The starting design is an antibody Fv, made of a heavy-chain (HC) and a light-chain (LC) variable domain, set against a bacterial acyl carrier protein. It sits over an acidic helix and the loop that leads into it. Nothing here is measured: the structures and the effects on binding are all computed predictions.

Target sequence: MNREEIFAKLKDLMVDKLGVDESEIKEDSNIIDDLGADSLDIVEFAMGIEDEFEIPKIPQEDIDKLTTVNAIIDYIQEKTK

Starting design: VH: EVQLVESGGGLIQPGGSLRLSCAASGLPISKLTMSWVRQAPGKGLEWVSVITKEGFIDYADSVKGRFTISRDNSKNTLYLQMNSLRAEDTAVYYCARLDKKDDSWGQGTLVTVSS VL: DIQMTQSPSSLSASVGDRVTITCQASQDISKRLNWYQQKPGKAPKLLIYDASNLHTGVPSRFSGSGSGTDFTFTISSLQPEDIATYYCQQSLVLPWTFGQGTRLEIK

Modelled complex:
Amino acid sequence: MNREEIFAKLKDLMVDKLGVDESEIKEDSNIIDDLGADSLDIVEFAMGIEDEFEIPKIPQEDIDKLTTVNAIIDYIQEKTK
Amino acid sequence: EVQLVESGGGLIQPGGSLRLSCAASGLPISKLTMSWVRQAPGKGLEWVSVITKEGFIDYADSVKGRFTISRDNSKNTLYLQMNSLRAEDTAVYYCARLDKKDDSWGQGTLVTVSS
Amino acid sequence: DIQMTQSPSSLSASVGDRVTITCQASQDISKRLNWYQQKPGKAPKLLIYDASNLHTGVPSRFSGSGSGTDFTFTISSLQPEDIATYYCQQSLVLPWTFGQGTRLEIK
């Protein structure tokens, strides 16, 4: 799956799980500072990524590093290749 | 409007067990993030446990291994199983729906752990 | 765990006064800070979420501000029904933690 496809699916998930408008989402957006995620948003969003992209449960240490949209896209590419 | 009613509190000796219940109405608890929050007499609020709609569960360190949160979606009821109770568990226990922008709380149920 | 420290621990003020309560987090919590009101013998009630947003139905005399580690809660003109204990709470990471509370009394 290329980055463009990942980003498109990821945007839909962010609208659903974080309650943001699609136009607010940029590749350099910070999930907490720019998109307003809290502790439970992060957990629910991580579970949504696992389901949507069919990847294994994301370890907490990896979740802690996934702070921007770009970092999440990179992670999904790594786990789906 | 979400309404919550706790029950099951009472007086128990140290080492004993109690199960708290929280009957919800207004919305299915399967669509809510549900928590237990406690308040010792004359003290502040302490978060105890959470269960999310997706089934994520977590506990405060002080109760981990002794308390179990669960729900029965068919009965629209949240539970807190409390085992190996200690004096420091004495508190009013609130069932709460705590969303990002909204909250609902029961009136609380008192648990007293004393010899 | 993130520790939340409120100041002052108690406060006495007259009807019509401006009241200010502060809350300090032990680390950066962005704007993930809520304020609750608890009246004697009652459950807590959300007043302000995400540092500055008024919960539906909360009077406009209540406000909040801040980001990072330092947060402020203000009642612009104190009313008799505002007698309560006020708690800040961070929601950025589990365990969610509350400040120790500020007891507000009317002179």
């Amino acid at each position: 799956m290329n980055r463009e496809e990942i980003f498109a699916k990821l945007k839909d998930l962010m609208v659903d799980k974080l309650g943001v408008d699609e136009s607010e989402i940029k590749e350099d957006s910070n999930i907490i500072d720019d998109l307003g995620a809290d502790s439970l948003d992060i957990v629910e969003f991580a579970m949504g990524i696992e389901d949507e992209f069919e990847i294994p449960k994301i370890p907490q240490e990896d979740i802690d590093k996934l702070t921007t949209v770009n970092a999440i896209i990179d992670y999904i590419q790594e786990k789906t290749k | 409007e979400v309404q919550l009613v706790e029950s099951g509190g009472g007086l128990i000796q140290p080492g004993g067990s109690l199960r708290l219940s929280c009957a919800a109405s207004g919305l299915p608890i399967s669509k809510l993030t549900m928590s237990w929050v406690r308040q010792a007499p004359g003290k502040g609020l302490e978060w105890v446990s959470v269960i999310t709609k997706e089934g994520f569960i977590d506990y405060a360190d002080s109760v981990k291994g002794r308390f179990t949160i669960s729900r029965d979606n068919s009965k629209n009821t949240l539970y807190l199983q409390m085992n190996s109770l200690r004096a420091e568990d004495t508190a009013v226990y609130y069932c709460a729906r705590l969303d990002k922008k909204d909250d609902s709380w029961g009136q609380g149920t008192l648990v007293t752990v004393s010899s | 765990d993130i520790q939340m420290t409120q100041s002052p621990s108690s406060l006495s003020a007259s009807v019509g006064d401006r009241v200010t309560i502060t809350c300090q987090a032990s680390q950066d919590i962005s704007k993930r800070l809520n304020w609750y009101q608890q009246k004697p013998g009652k459950a807590p009630k959300l007043l302000i979420y995400d540092a500055s947003n008024l919960h539906t139905g909360v009077p406009s005399r209540f406000s909040g501000s801040g980001s990072g580690t330092d947060f402020t809660f203000t009642i612009s003109s104190l009313q008799p029904e505002d007698i309560a204990t006020y708690y800040c709470q961070q929601s950025l990471v589990l365990p969610w933690t509350f400040g120790q509370g500020t007891r507000l009394e009317i002179k």

Residues are numbered sequentially along each chain, not by an antibody numbering scheme. On the heavy side, HC Thr33 and Thr52 rest against target Leu40, and HC Phe56 covers target Val43. HC Glu54 forms a salt bridge with target Lys17 while lying against target Met47 and the like-charged Glu44. HC Lys100 pairs with target Asp41 and hydrogen-bonds to the backbone of target Gly36.

On the light side, LC Ser30 hydrogen-bonds to target Asp33, and LC Arg32 reaches the backbone of the same target loop. Target Ser39 is held by the backbones of LC Ser91 and Leu92 and by LC Trp96, which also touches target Leu40.

What happens on changing HC valine 50 to glycine? Predicted affinity decreases sharply. In the starting design this CDR-H2 valine only grazes target Leu40, yet with glycine the complex cannot be modelled reliably. Removing the side chain may leave a cavity or loosen the loop. The starting design remains the parent sequence, the best so far, on which the next step is made.

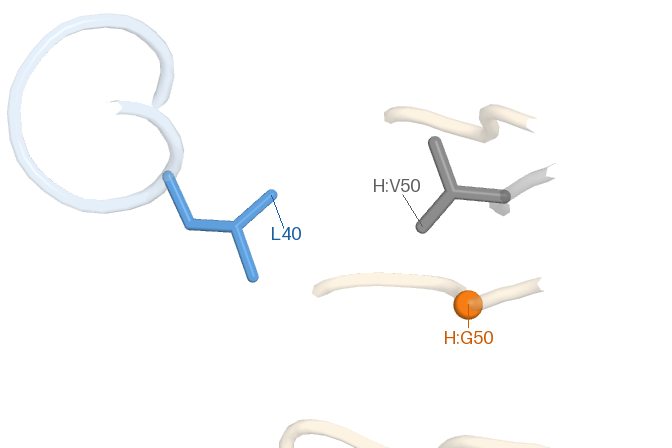
HC valine 50 to glycine beside target Leu40, with the old side chain in gray, the new residue in orange and the target in blue. The close-ups each come from a single predicted structure, whose polar contacts are dashed; the text counts only contacts that most of the models share.

How does the design respond to LC leucine 92 to histidine? It is predicted to bind far worse, so leucine stays. This CDR-L3 residue lays its side chain on target Ile32 and shares a backbone hydrogen bond with target Ser39. The histidine variant has no dependable pose, but a polar ring is plausibly a poor partner for an isoleucine.

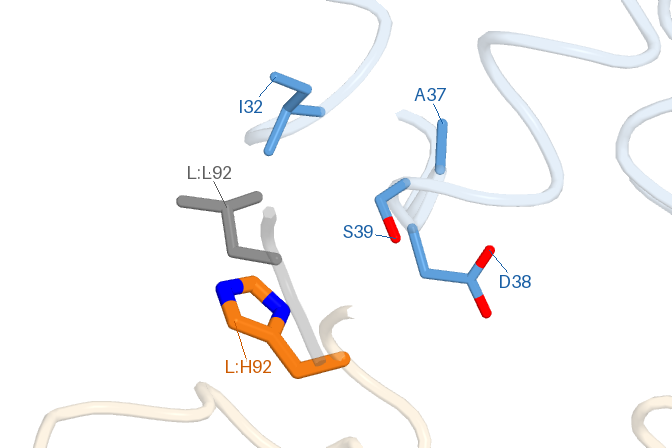
LC leucine 92 to histidine, with target Ile32, Ala37, Asp38 and Ser39.

What follows from changing LC arginine 32 to glycine? The substitution is expected to hurt and is dropped. From CDR-L1, arginine hydrogen-bonds to the backbone of target Ile32 and Ala37 and lies across target Gly36 and Asp38. Glycine has no side chain to do any of this, which probably explains the loss, although its variant cannot be placed with confidence.

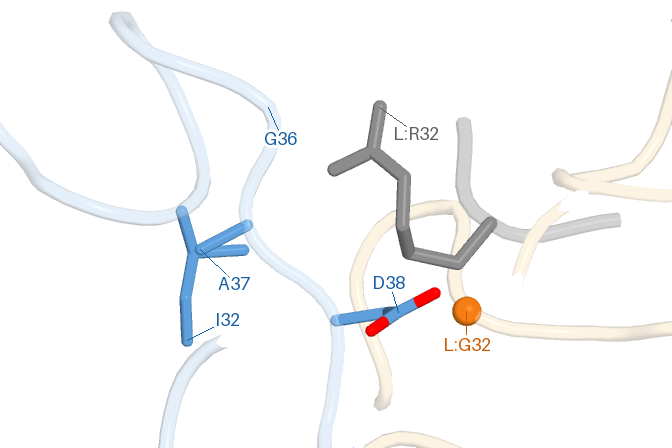
LC arginine 32 to glycine, near target Ile32, Gly36, Ala37 and Asp38.

What is the effect of LC tryptophan 96 to glutamine? Predicted affinity increases. In CDR-L3, glutamine keeps the hydrogen bond to target Ser39 but, in this model, gives up the ring's contact with target Leu40. Elsewhere, HC Thr52 meets target Glu44, the HC Glu54 backbone hydrogen-bonds to that same residue, and LC Leu94 settles against target Ser39, while HC Lys100 loses its salt bridge to target Asp41. The slimmer side chain may let neighbouring loops fit more closely. LC Gln96 joins the parent sequence.

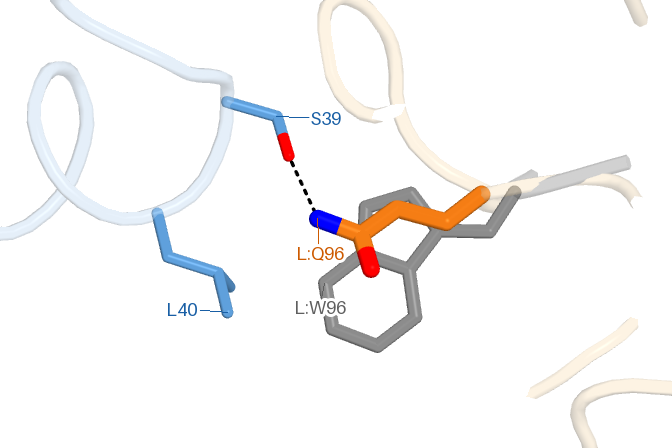
LC tryptophan 96 to glutamine, beside target Ser39 and Leu40.

Does changing LC leucine 94 to phenylalanine help or hurt? It is predicted to impair binding, and leucine is retained. Both side chains touch target Ser39 and Leu40 from CDR-L3, and the ring also reaches target Val43. HC Thr33 gains contacts with target Leu40 and Glu44, and HC Lys53 pairs with that glutamate. However, HC Val50 loses its packing against target Leu40, and HC Thr52 and Glu54 lose hydrogen bonds to target Glu44. The extra bulk seems to trade existing contacts for less useful ones.

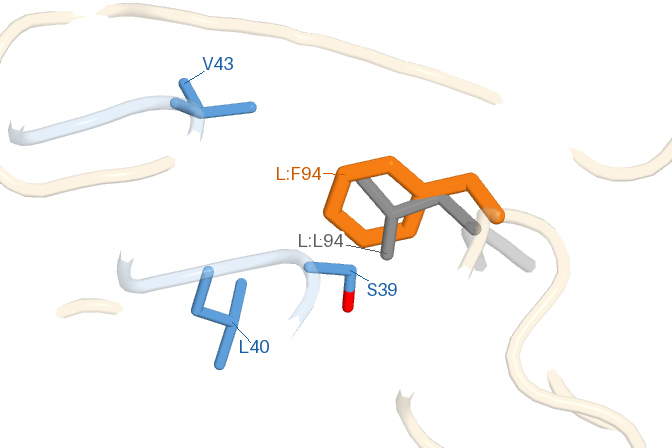
LC leucine 94 to phenylalanine, with target Ser39, Leu40 and Val43.

How does LC valine 93 to tyrosine fare? The variant is predicted to bind better. Valine at this CDR-L3 position only brushes target Ser39, and tyrosine does the same, so the contacts do not explain the gain. The parent sequence now carries LC Tyr93 along with LC Gln96.

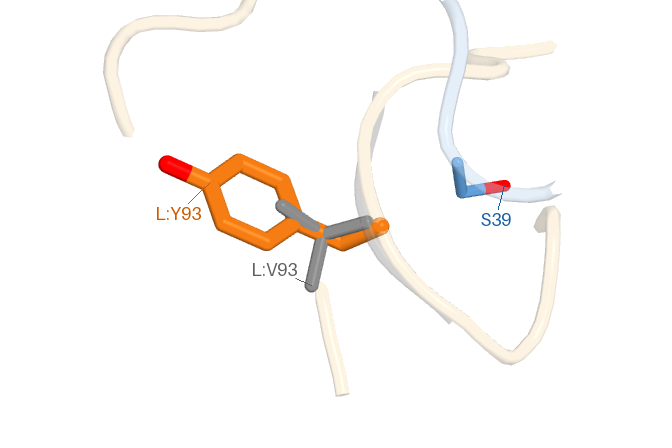
LC valine 93 to tyrosine, near target Ser39.

What comes of changing HC glutamate 54 to serine? Predicted affinity is about the same, and glutamate stays. In CDR-H2, glutamate pairs with target Lys17, rests on target Glu44 and Met47, and bonds to that Glu44 through its backbone, but it also lies near the negative target Asp51. Serine makes just a hydrogen bond to target Glu44, while HC Lys100 regains its salt bridge with target Asp41. The lost contacts may be offset by that bridge and by reduced repulsion.

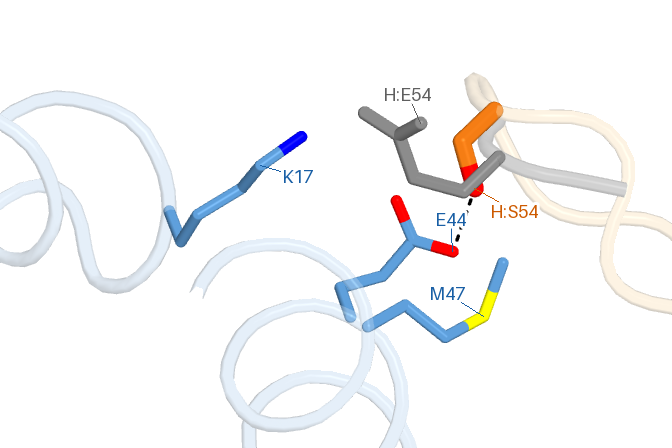
HC glutamate 54 to serine, with target Lys17, Glu44 and Met47.

Where does the step from HC valine 50 to leucine lead? It is predicted to diminish binding greatly and is discarded. Leucine touches target Leu40, as valine does in the parent sequence, but LC Leu94 loses its hold on that residue, and the hydrogen bonds from HC Thr52 and Glu54 to target Glu44 disappear. Taken with the glycine result, this suggests a space that needs filling but has little room beyond a valine.

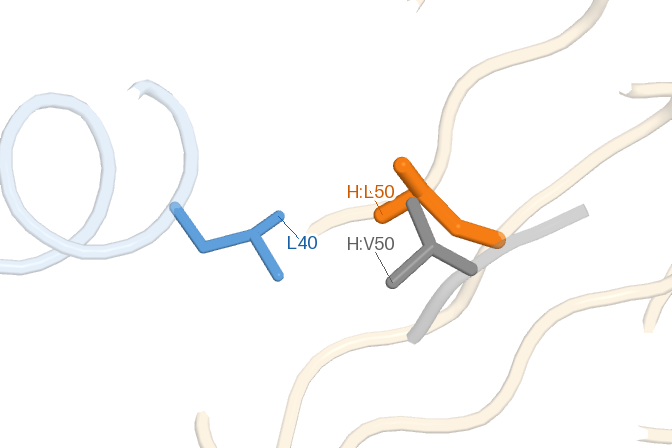
HC valine 50 to leucine, beside target Leu40.

What does HC phenylalanine 56 to asparagine do? This substitution is expected to hurt badly, so the parent sequence stands. The CDR-H2 ring lies on target Val43, and with asparagine no trustworthy arrangement of the complex emerges. A small polar amide probably cannot replace a broad nonpolar cover on this part of the helix.

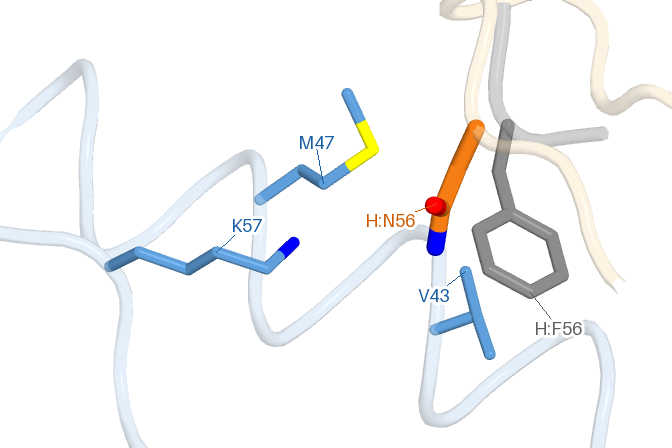
HC phenylalanine 56 to asparagine, with target Val43, Met47 and Lys57.

How does the interface take HC threonine 52 to lysine? Predicted affinity decreases steeply, and threonine is kept. In CDR-H2, threonine nestles against target Glu44 and hydrogen-bonds to it. Lysine instead forms salt bridges with target Asp38 and Asp41, and the antibody shifts. HC Glu54 loses its bonds to target Lys17 and Glu44 and ends up near the like-charged target Asp41, while HC Phe56 replaces HC Val50 on target Leu40. The new charge pairs apparently cannot pay for the disturbed fit.

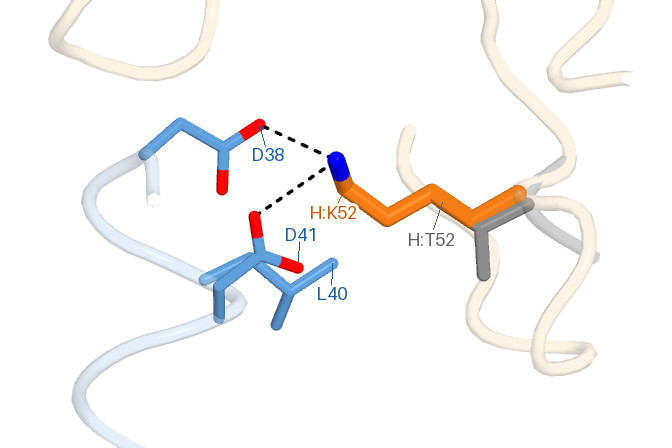
HC threonine 52 to lysine, with the old binder laid onto the new pose, near target Asp38, Leu40 and Asp41.

What results from HC lysine 100 to glutamine? The design is predicted to bind worse, so lysine remains. Either residue hydrogen-bonds from CDR-H3 to the backbone of target Gly36, and the direct contacts do not separate them. A likely cost is the loss of positive charge near target Asp38 and Asp41, since opposite charges attract even without a close salt bridge.

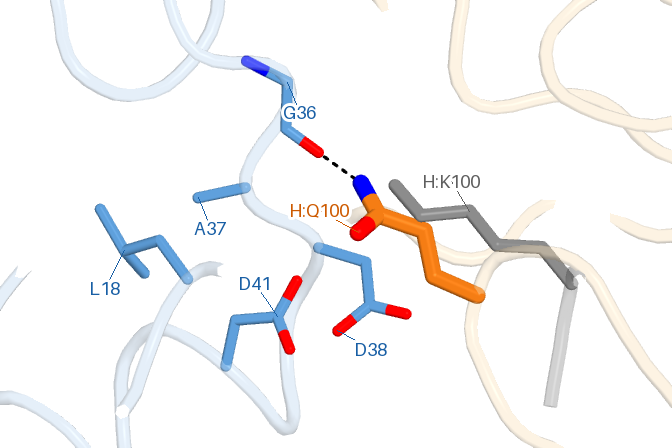
HC lysine 100 to glutamine, with target Leu18, Gly36, Ala37, Asp38 and Asp41.

What happens with LC serine 91 to alanine? The step is predicted to impair binding and is not carried forward. This CDR-L3 position bonds to target Ser39 through its backbone, and alanine preserves those bonds. The contacts leave the result unexplained, though a nonpolar side chain may be less suited to the polar surroundings.

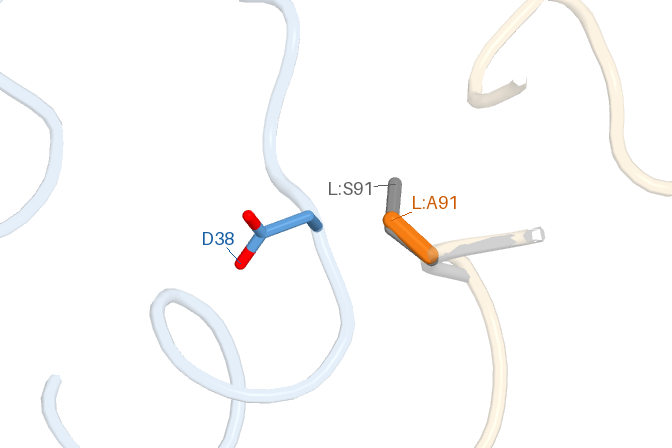
LC serine 91 to alanine, near target Asp38.

How does LC tyrosine 93 to methionine compare with the parent sequence? It is predicted to bind much worse, and tyrosine stays. Methionine skims target Ser39 just as tyrosine does, so nothing in the direct contacts accounts for so large a difference.

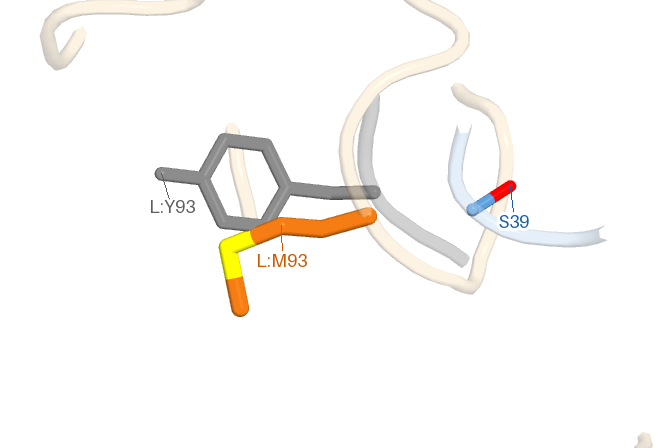
LC tyrosine 93 to methionine, beside target Ser39.

And what of LC tyrosine 93 to serine? Predicted affinity decreases, leaving the parent sequence unchanged. Contact with target Ser39 is again marginal before and after. Since tyrosine outperforms valine, methionine and serine, its ring may help support the shape of CDR-L3, though that is only an inference.

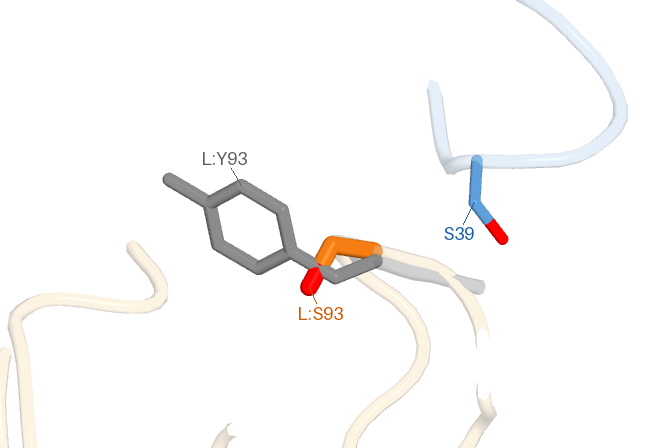
LC tyrosine 93 to serine, beside target Ser39.

What is the outcome of LC arginine 32 to tyrosine? The substitution is predicted to diminish binding severely and is set aside. In the parent sequence, arginine bonds to the backbone of target Ile32 and lies over target Gly36 and Asp38. Tyrosine keeps these contacts, adds a backbone bond to target Ala37, and presses on target Ile32 and Ala37 too. Like glycine, however, it is uncharged, which suggests that positive charge matters more than extra contact at this acidic loop.

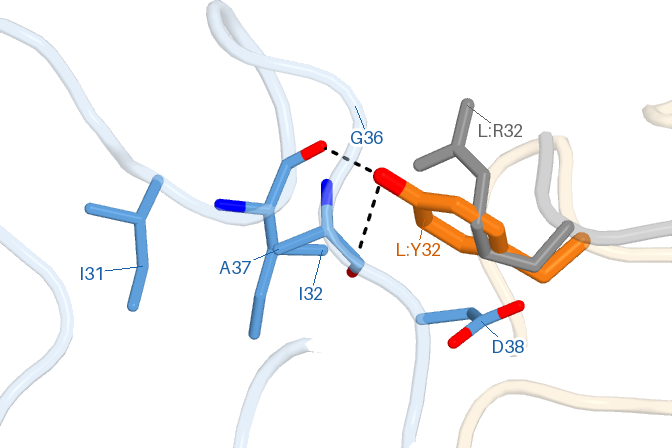
LC arginine 32 to tyrosine, with target Ile32, Gly36, Ala37 and Asp38.

What does changing LC serine 91 to lysine bring? It is predicted to boost binding, and lysine enters the parent sequence. The backbone bonds to target Ser39 are unchanged. The new contacts come from HC Lys100, which now rests against target Asp41, forms a salt bridge with it and hydrogen-bonds to the backbone of target Leu18. Added positive charge near target Asp38 may also help, although LC Lys91 makes no salt bridge itself.

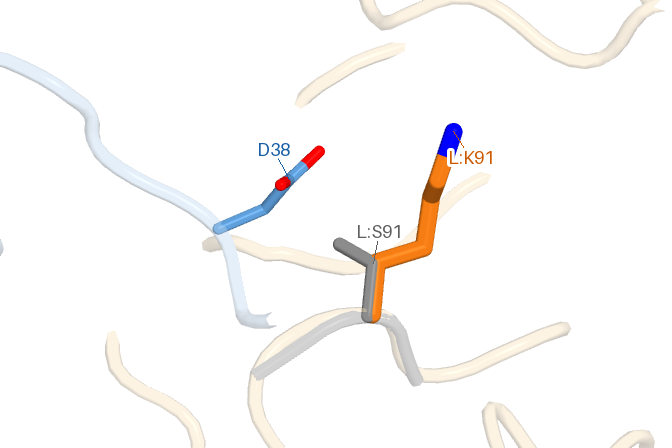
LC serine 91 to lysine, near target Asp38.

The best design overall combines three substitutions in CDR-L3: LC serine 91 to lysine, valine 93 to tyrosine and tryptophan 96 to glutamine. It is predicted to bind far better than the starting design, and its interface is modelled with confidence.

Final design: VH: EVQLVESGGGLIQPGGSLRLSCAASGLPISKLTMSWVRQAPGKGLEWVSVITKEGFIDYADSVKGRFTISRDNSKNTLYLQMNSLRAEDTAVYYCARLDKKDDSWGQGTLVTVSS VL: DIQMTQSPSSLSASVGDRVTITCQASQDISKRLNWYQQKPGKAPKLLIYDASNLHTGVPSRFSGSGSGTDFTFTISSLQPEDIATYYCQQKLYLPQTFGQGTRLEIK

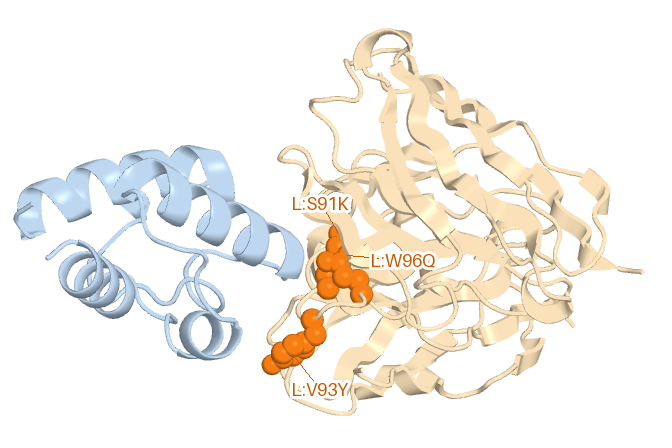
The whole final complex, with the target in pale blue, the binder in pale orange and the side chains that differ from the start as orange spheres.

Against this target, the predictions favor closely sized nonpolar side chains on the exposed hydrophobic residues: HC Val50 and LC Leu94 on target Leu40, HC Phe56 on target Val43, and LC Leu92 on target Ile32. They favor hydrogen bonds to target Ser39 from the CDR-L3 backbone and LC Gln96, and to target Glu44 from a short polar residue, HC Thr52. Positive side chains are preferred at LC 32, LC 91 and HC 100, around target Asp38 and Asp41. Tyrosine is preferred at LC 93 despite scant contact, while HC 54 accepts glutamate or serine.

The predictions argue against making the nonpolar contacts polar, shrinking or enlarging HC Val50, adding bulk at LC 94, and neutralizing LC Arg32 or HC Lys100. They also argue against lysine at HC 52: even on this acidic surface, added positive charge appears to help only where it leaves the surrounding fit intact.